# Side-chain changes in a minibinder against a Bacillus transglycosylase

The target was a transglycosylase from Bacillus.

Target sequence: MATEHQTCVCDHCGTKFHIKGCSKVRKYDNGGRRHYIKCPRCQTEYRSYYTNEKIRRMQQKVKKLTVLRLKAQAQKGIDVYKQKYTQARKELETAMLQLREEMETPRP

Starting binder sequence: AFMRFLRRADRAKTNDQLADAFIDFWRAASSPRERRLARTGRRDHIGYFRLAGDPYAVLRLMALQ

Predicted complex (target, then binder):
């Protein structure tokens, strides 16, 4: 039996809705994307995060390292990828904060 | 169960697919070794999705409780 566990309450209209199916992507001319959630009742948008091609590649690298860490722990009992994961995670965090700042800074 | 998770995670194209693979592994993990691996992976996946700013995946992983 499927259970609906991923819900939230819209801050604007109070409607309880399932997040799956309400996630949207807006694409910009510069290759940037805004990933957000849109209330199905009142259409209010909630900002989630921004990506570009560089960040999407970094996300894939961190994903691969996350899976490799589990594989190494299962096969060898040690976390040989911890340092590479930590560095890749730090680089991703820095890039995402910078892009968000660039996307949210008003233009003169 | 763990090898199935590895194949699904490697093939995942979206955060939804990756989260589904983790959720299914966590639910199927039955040995002490598999449960340890699932706990470690849960922590690291939640960390990844928080850095990626993906609240849906974080909420799905937390809702396993």
């Amino acid at each position: 039996m499927a259970t609906e566990h991923q819900t939230c309450v819209c801050d604007h209209c109070g409607t309880k809705f399932h997040i799956k199916g309400c996630s949207k992507v807006r694409k910009y001319d510069n290759g940037g994307r805004r990933h957000y959630i849109k209330c199905p009742r009142c259409q209010t948008e909630y900002r989630s995060y921004y990506t570009n091609e560089k960040i999407r590649r970094m996300q894939q690298k961190v994903k691969k390292l996350t899976v490799l860490r589990l594989k190494a722990q299962a096969q060898k009992g040690i976390d040989v990828y911890k340092q590479k994961y930590t560095q890749a995670r730090k680089e991703l965090e820095t890039a995402m904060l910078q892009l968000r700042e660039e996307m949210e800074t008003p233009r003169p | 169960a763990f090898m199935r998770f590895l194949r699904r995670a490697d093939r995942a194209k979206t955060n939804d697919q990756l989260a589904d693979a983790f959720i299914d592994f966590w639910r199927a993990a039955s040995s002490p070794r598999e449960r340890r691996l699932a706990r470690t992976g849960r922590r690291d996946h939640i960390g990844y999705f928080r850095l990626a700013g993906d609240p849906y995946a974080v909420l799905r992983l937390m809702a396993l409780q």

Every structure and every effect on binding described here was predicted by computation, and none was measured.

## The binder's N-terminus and the face toward target Lys63

The first variant, p.Phe2Trp, had weaker predicted binding than the starting design, which remained the reference. Phe2, in the binder's first helix, had rested against target Leu70, Lys71 and Ala74. With tryptophan the complex could not be modelled reliably, so a poor fit of the larger ring was only a guess.

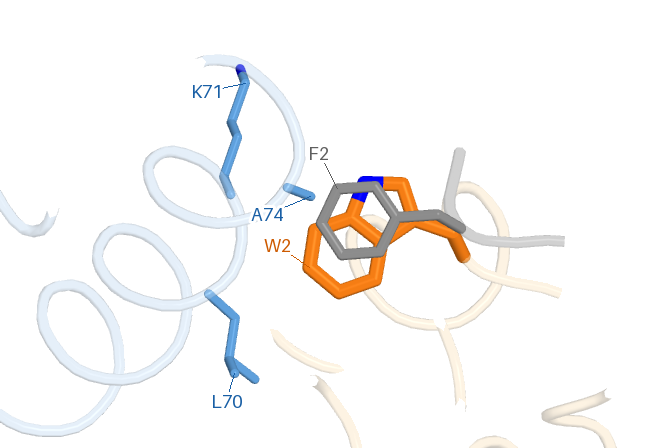
Binder change p.Phe2Trp, with the old side chain in gray, the new one in orange, and target Leu70, Lys71 and Ala74 in blue. Here and below, any dashes link polar atoms that lie close in one sampled model; only those that persist from model to model count as bonds in the text.

With p.Leu18Asp/p.Gly53Asp, predicted binding also weakened. Binder Leu18, in helix 2, had lain against target Lys63, while Gly53, in a binder loop, had grazed target Ser48 and Tyr49. The variant had no dependable placement. Losing a nonpolar side chain or a flexible glycine could each have been responsible.

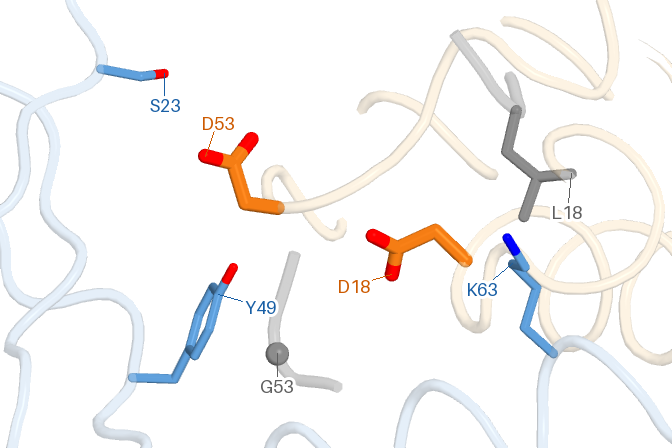
The p.Leu18Asp/p.Gly53Asp variant laid onto the reference pose, with target Ser23, Tyr49 and Lys63.

The change p.Ala1Met weakened predicted binding too. The binder's terminal alanine had made no lasting contact with the target, and the variant's position was uncertain, so the contacts offered no explanation.

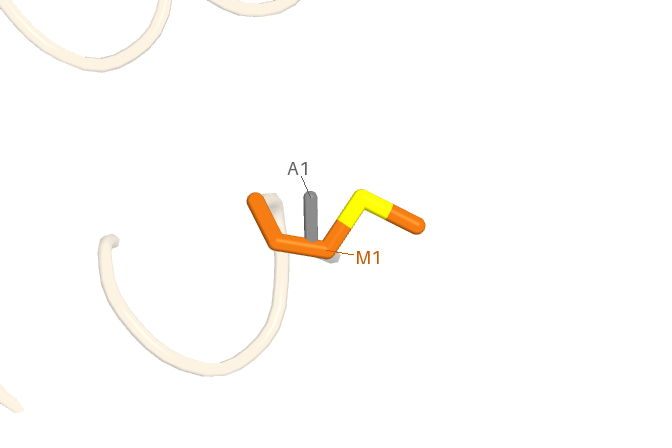
Binder change p.Ala1Met, with no target residue near enough to draw.

For p.Tyr48Ile/p.Ala52Lys, the prediction was again weaker binding. In binder helix 3, Tyr48 had covered target Gln59, Val62 and Lys63, and Ala52 had brushed target Tyr49, Gln59 and Met96. Isoleucine lacks the ring's broad face, and lysine needs far more room than alanine. Either might have mattered, but there was no trustworthy model of the complex to inspect.

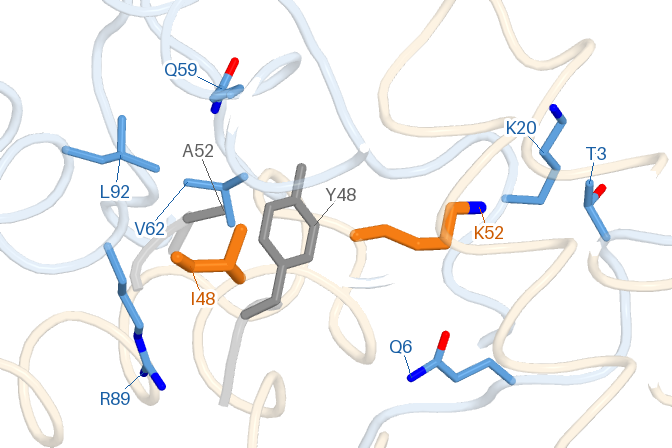
Binder changes p.Tyr48Ile/p.Ala52Lys, with target Thr3, Gln6, Lys20, Gln59, Val62, Arg89 and Leu92.

## Target Thr66 and the N-terminal loop

The change p.His45Phe made predicted binding much stronger, and this variant became the reference. In binder helix 3, His45 had touched target Thr66, whereas phenylalanine reached Val67 as well. A nonpolar ring probably suited the methyl groups of these residues better than a polar imidazole, which is costly to bury without a hydrogen-bond partner. The gain came even though binder Phe5 lost contact with target Leu70.

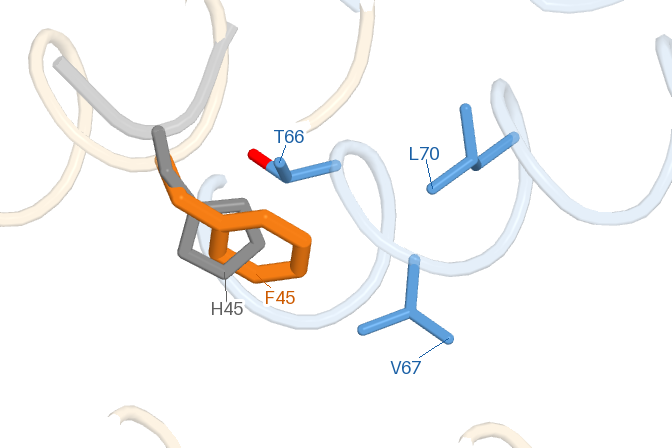
Binder change p.His45Phe beside target Thr66, Val67 and Leu70.

Adding p.Tyr56Ser strengthened predicted binding further, and it was carried forward. Tyr56, in binder helix 4, had leaned on target Gln6 and Ile19, while serine only skimmed target Gln6 and Lys20. Less contact did not readily explain a gain, though the bulky ring may have been awkward among these largely polar loops.

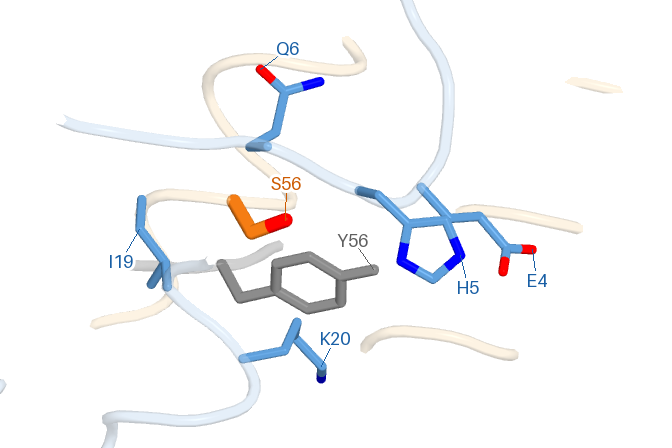
Binder change p.Tyr56Ser, with target Glu4, His5, Gln6, Ile19 and Lys20.

Next, p.Arg60Asn left predicted binding about the same and was not kept. Arg60, a turn further along binder helix 4, had rested on target Gln6, and the shorter asparagine made only glancing contact with target Thr3, Glu4 and Gln6. The arginine seemed to contribute little in this reference.

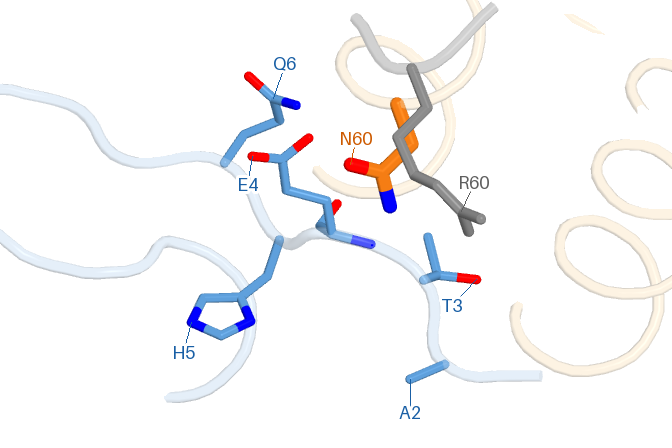
Binder change p.Arg60Asn near target Ala2, Thr3, Glu4, His5 and Gln6.

The pair p.Arg33Ser/p.Pro55Ile made no appreciable difference to predicted binding, so the reference stood. Arg33, in binder helix 3, had lain against target Ala74 and hydrogen-bonded to its backbone, and serine did neither. In binder helix 4, Ile55 settled onto target Ile19, which proline had scarcely reached, and binder Ser56 gained a hydrogen bond to target His5. A loss and a gain may have cancelled, or both may have been small.

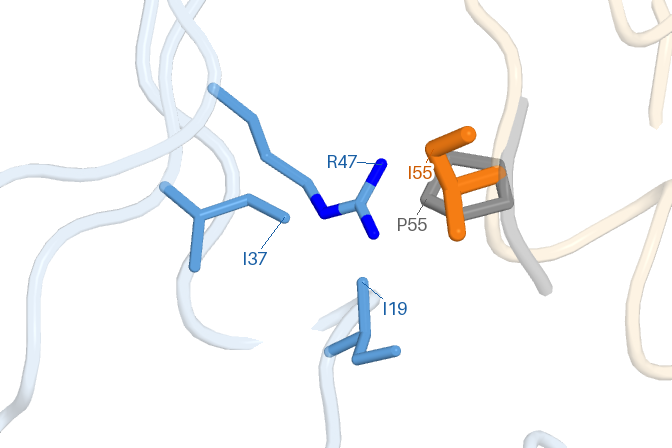
Binder change p.Pro55Ile, with target Ile19, Ile37 and Arg47.

## Around target Arg69 and Lys20

With p.Ala9Ile/p.Asp44Leu, predicted binding was weaker, and neither change was retained. Position 9, in binder helix 1, contacted target Val67 with either side chain. In binder helix 3, Asp44 had formed a salt bridge with target Arg69, which leucine could only lie against. Binder Phe2 also came away from target Lys71, and binder Phe45 from target Val67. The cost could have come from leaving the arginine without its polar partner, or from isoleucine crowding the neighboring rings.

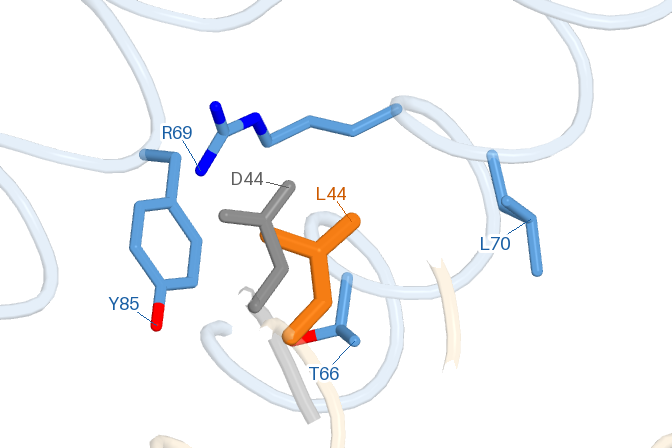
Binder change p.Asp44Leu among target Thr66, Arg69, Leu70 and Tyr85.

The change p.Thr14Ser left predicted binding essentially unchanged and was set aside. Neither side chain in this binder loop engaged the target steadily, so the missing methyl group presumably had little to affect.

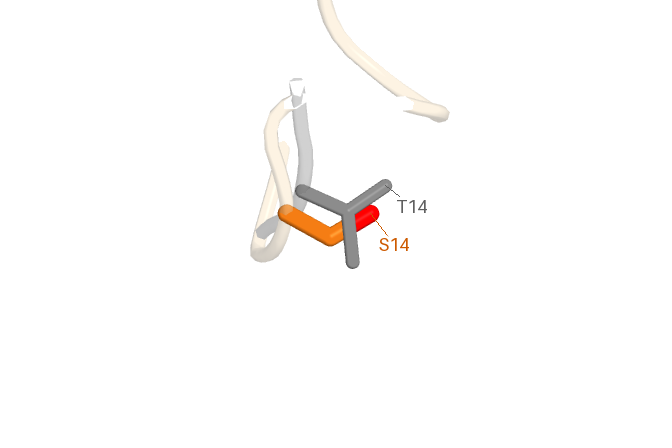
Binder change p.Thr14Ser, with no target residue within drawing range.

After p.Asp16Gln, predicted binding was also about level, and aspartate stayed. Asp16, in binder helix 2, had made a salt bridge with target Lys20, while the neutral glutamine lay against target Thr3. Either the new contact compensated, or the salt bridge was worth little, as is common where water competes for the charges.

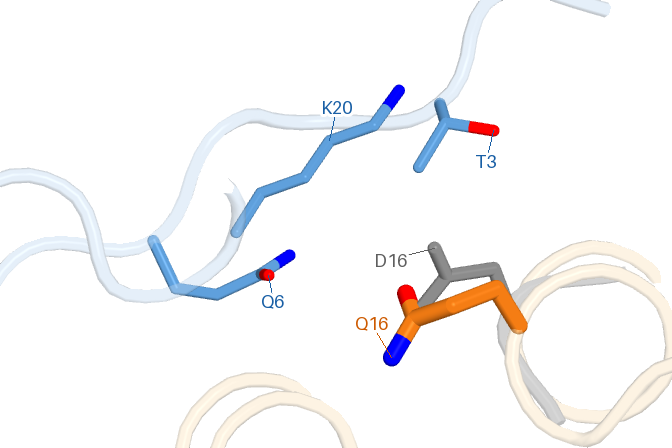
Binder change p.Asp16Gln, with target Thr3, Gln6 and Lys20.

The combination p.Asp44Ser/p.Pro55Leu gave stronger predicted binding and became the reference. Binder Ser44 replaced the salt bridge to target Arg69 with a hydrogen bond, sat against target Tyr85, and bonded to that tyrosine through its own backbone. Binder Leu55 made a nonpolar contact with target Ile19, where proline had only grazed target Ile19 and Ile37.

Elsewhere, binder Phe5 returned to target Leu70, binder Thr40 met target Arg69, and binder Leu51 reached target Met96. Binder Arg43 also no longer sat close to the like charge of target Arg69. A small polar residue at position 44 may have let helix 3 seat more closely while still partnering the target's arginine. Neither change was tested alone, however, so the credit belonged to the pair.

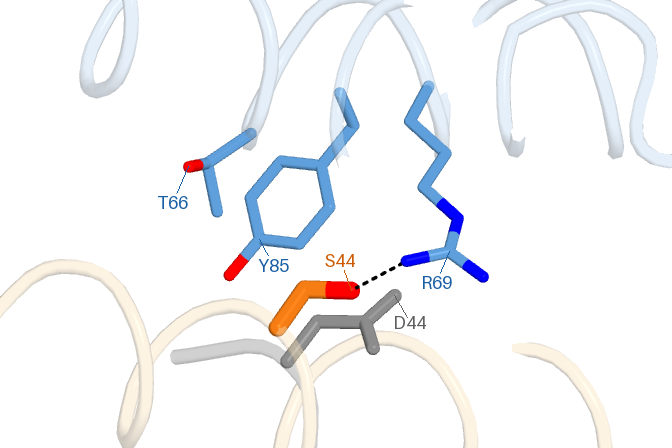
Binder change p.Asp44Ser beside target Thr66, Arg69 and Tyr85.

## Along binder helix 3

Introducing p.Leu37Trp weakened predicted binding, and leucine was kept. Both side chains lay on target Gln73 and Ala74, but the neighbors were disturbed. Binder Arg33 lost its hydrogen bond to the backbone of target Ala74, and binder Thr40 parted from target Arg69 and Leu70. The large indole probably propped this end of the helix away from the target.

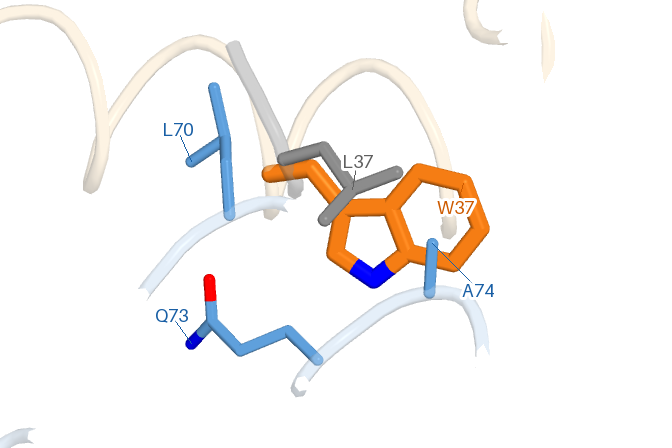
Binder change p.Leu37Trp, with target Leu70, Gln73 and Ala74.

With p.Arg43Lys, predicted binding became much weaker, and the variant was dropped. Binder Arg43 had only brushed target Tyr85, and lysine, though equally charged, held no steady contact. Binder Phe5, Thr40 and Ser44 lost their packing against target Leu70, Arg69 and Tyr85, respectively. That suggested a shift in how the binder sat, although the arginine's own slight contact did not account for so large an effect.

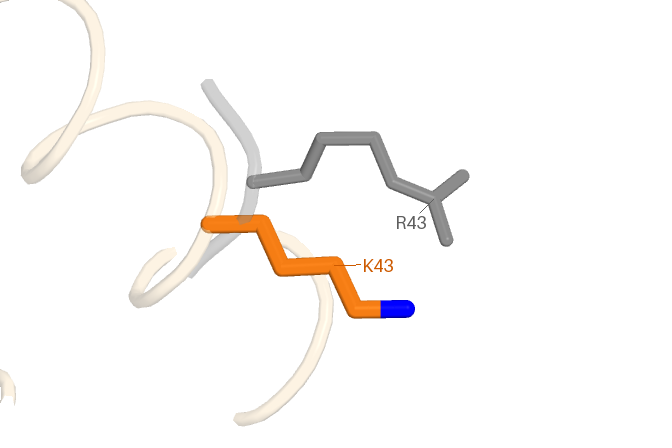
Binder change p.Arg43Lys, with no target residue close enough to show.

## The target's N-terminal loop and the helix bearing Leu70

The change p.Ser56Asp strengthened predicted binding and entered the reference. Binder Ser56 had by then been resting against target Gln6. Aspartate lay against target His5, hydrogen-bonded to it, and also bonded to the backbone of target Gln6. Binder Arg60 joined in, contacting target His5 and bonding to the backbone of target Thr3. A compact carboxylate is a good hydrogen-bond acceptor, and it plausibly held this loop better than either the bulky tyrosine or the shorter serine.

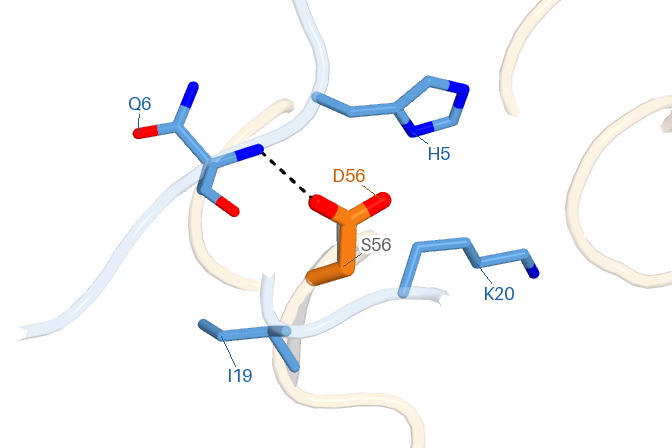
Binder change p.Ser56Asp, with target His5, Gln6, Ile19 and Lys20.

For p.Leu37Ile, predicted binding was about the same, and the reference was unaltered. Isoleucine preserved the binder's contacts with target Gln73 and Ala74 and added target Leu70, to no evident benefit. Taken with the tryptophan result, this suggested a site suited to a medium-sized aliphatic side chain.

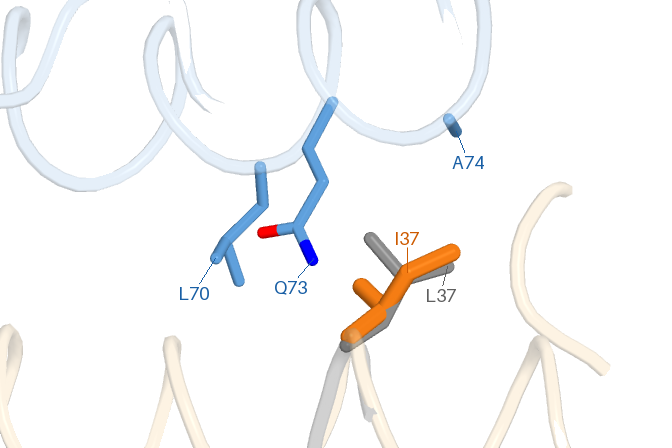
Binder change p.Leu37Ile beside target Leu70, Gln73 and Ala74.

The pair p.Leu6Val/p.Phe45Trp produced much weaker predicted binding and was discarded. In binder helix 1, Val6 still touched target Lys71, as leucine had. Binder Trp45 kept target Thr66 and Val67 and extended to Lys63, which also gained a hydrogen bond from the backbone of binder Ala12. However, binder Phe5, Ala9 and Thr40 separated from target Leu70, Val67 and Arg69, respectively. The larger ring may have displaced helix 1, but valine is shorter than leucine and less comfortable in a helix, so either change could have contributed.

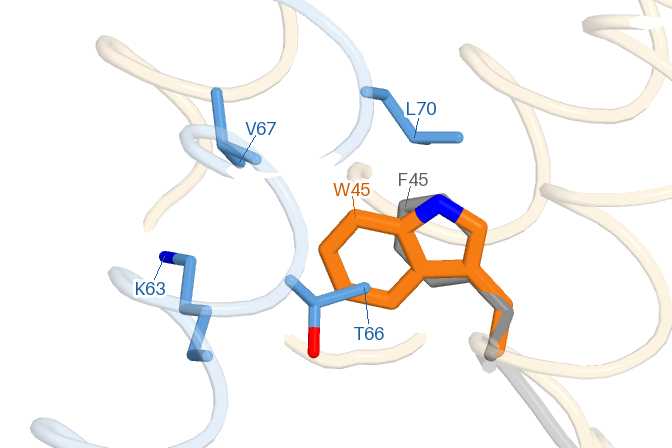
Binder change p.Phe45Trp among target Lys63, Thr66, Val67 and Leu70.

The charge reversal p.Asp20Arg had little effect on predicted binding and was not adopted. Asp20, in binder helix 2, had just reached target Ala2, and arginine found no consistent partner. The position appeared too peripheral for its charge to matter.

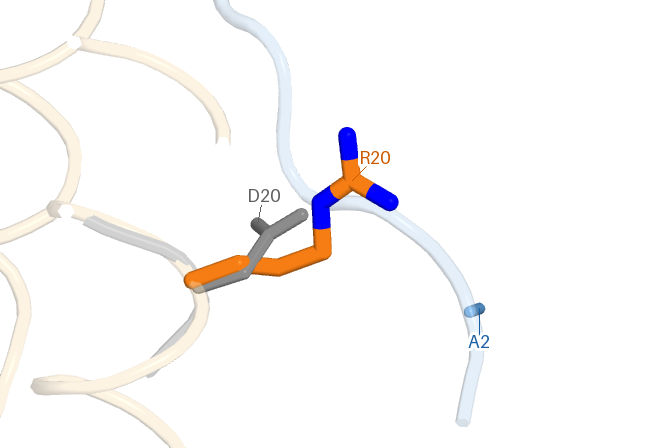
Binder change p.Asp20Arg, with target Ala2.

## The interface as a whole

The best design carried p.Asp44Ser/p.His45Phe/p.Pro55Leu/p.Tyr56Asp, with position 56 having passed through serine. Its predicted binding was much stronger than that of the starting design, and its interface was modelled with confidence.

Final binder sequence: AFMRFLRRADRAKTNDQLADAFIDFWRAASSPRERRLARTGRRSFIGYFRLAGDLDAVLRLMALQ

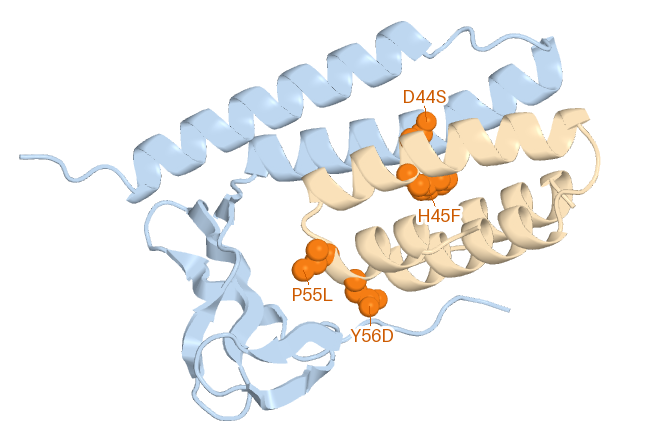
The whole final complex, with the target in pale blue, the binder in pale orange, and side chains that differ from the start as orange spheres.

The predictions favored a closely fitted, mostly nonpolar face against the target helix running from Gln59 to Ala74. Binder Phe2, Phe5, Leu6 and Ala9 supplied it from helix 1, Leu18 from helix 2, and Leu37, Thr40, Phe45 and Tyr48 from helix 3, while binder Leu51 covered the neighboring target helix between Arg89 and Met96. The clearest single preference was for phenylalanine at position 45, over target Thr66 and Val67. Position 37 accepted either leucine or isoleucine.

Beside that face, the predictions favored compact hydrogen-bonding side chains. Aspartate at binder position 56 suited target His5 and the adjacent backbone, with binder Arg60 engaging the same loop. Serine at position 44, facing target Arg69 and Tyr85, was favored in combination with leucine at position 55, over target Ile19. The changes tried at binder positions 14, 16 and 20 made little difference.

The predictions argued against tryptophan at binder positions 2 and 37, methionine at position 1, and especially lysine in place of Arg43. Tryptophan at 45, leucine at 44, aspartate at 18 and isoleucine at 48 were also disfavored, though each was seen only alongside another change. Overall, the models favored side chains that fitted their own site while leaving the rest of the binder seated, and an extra local contact was no guarantee of stronger predicted binding.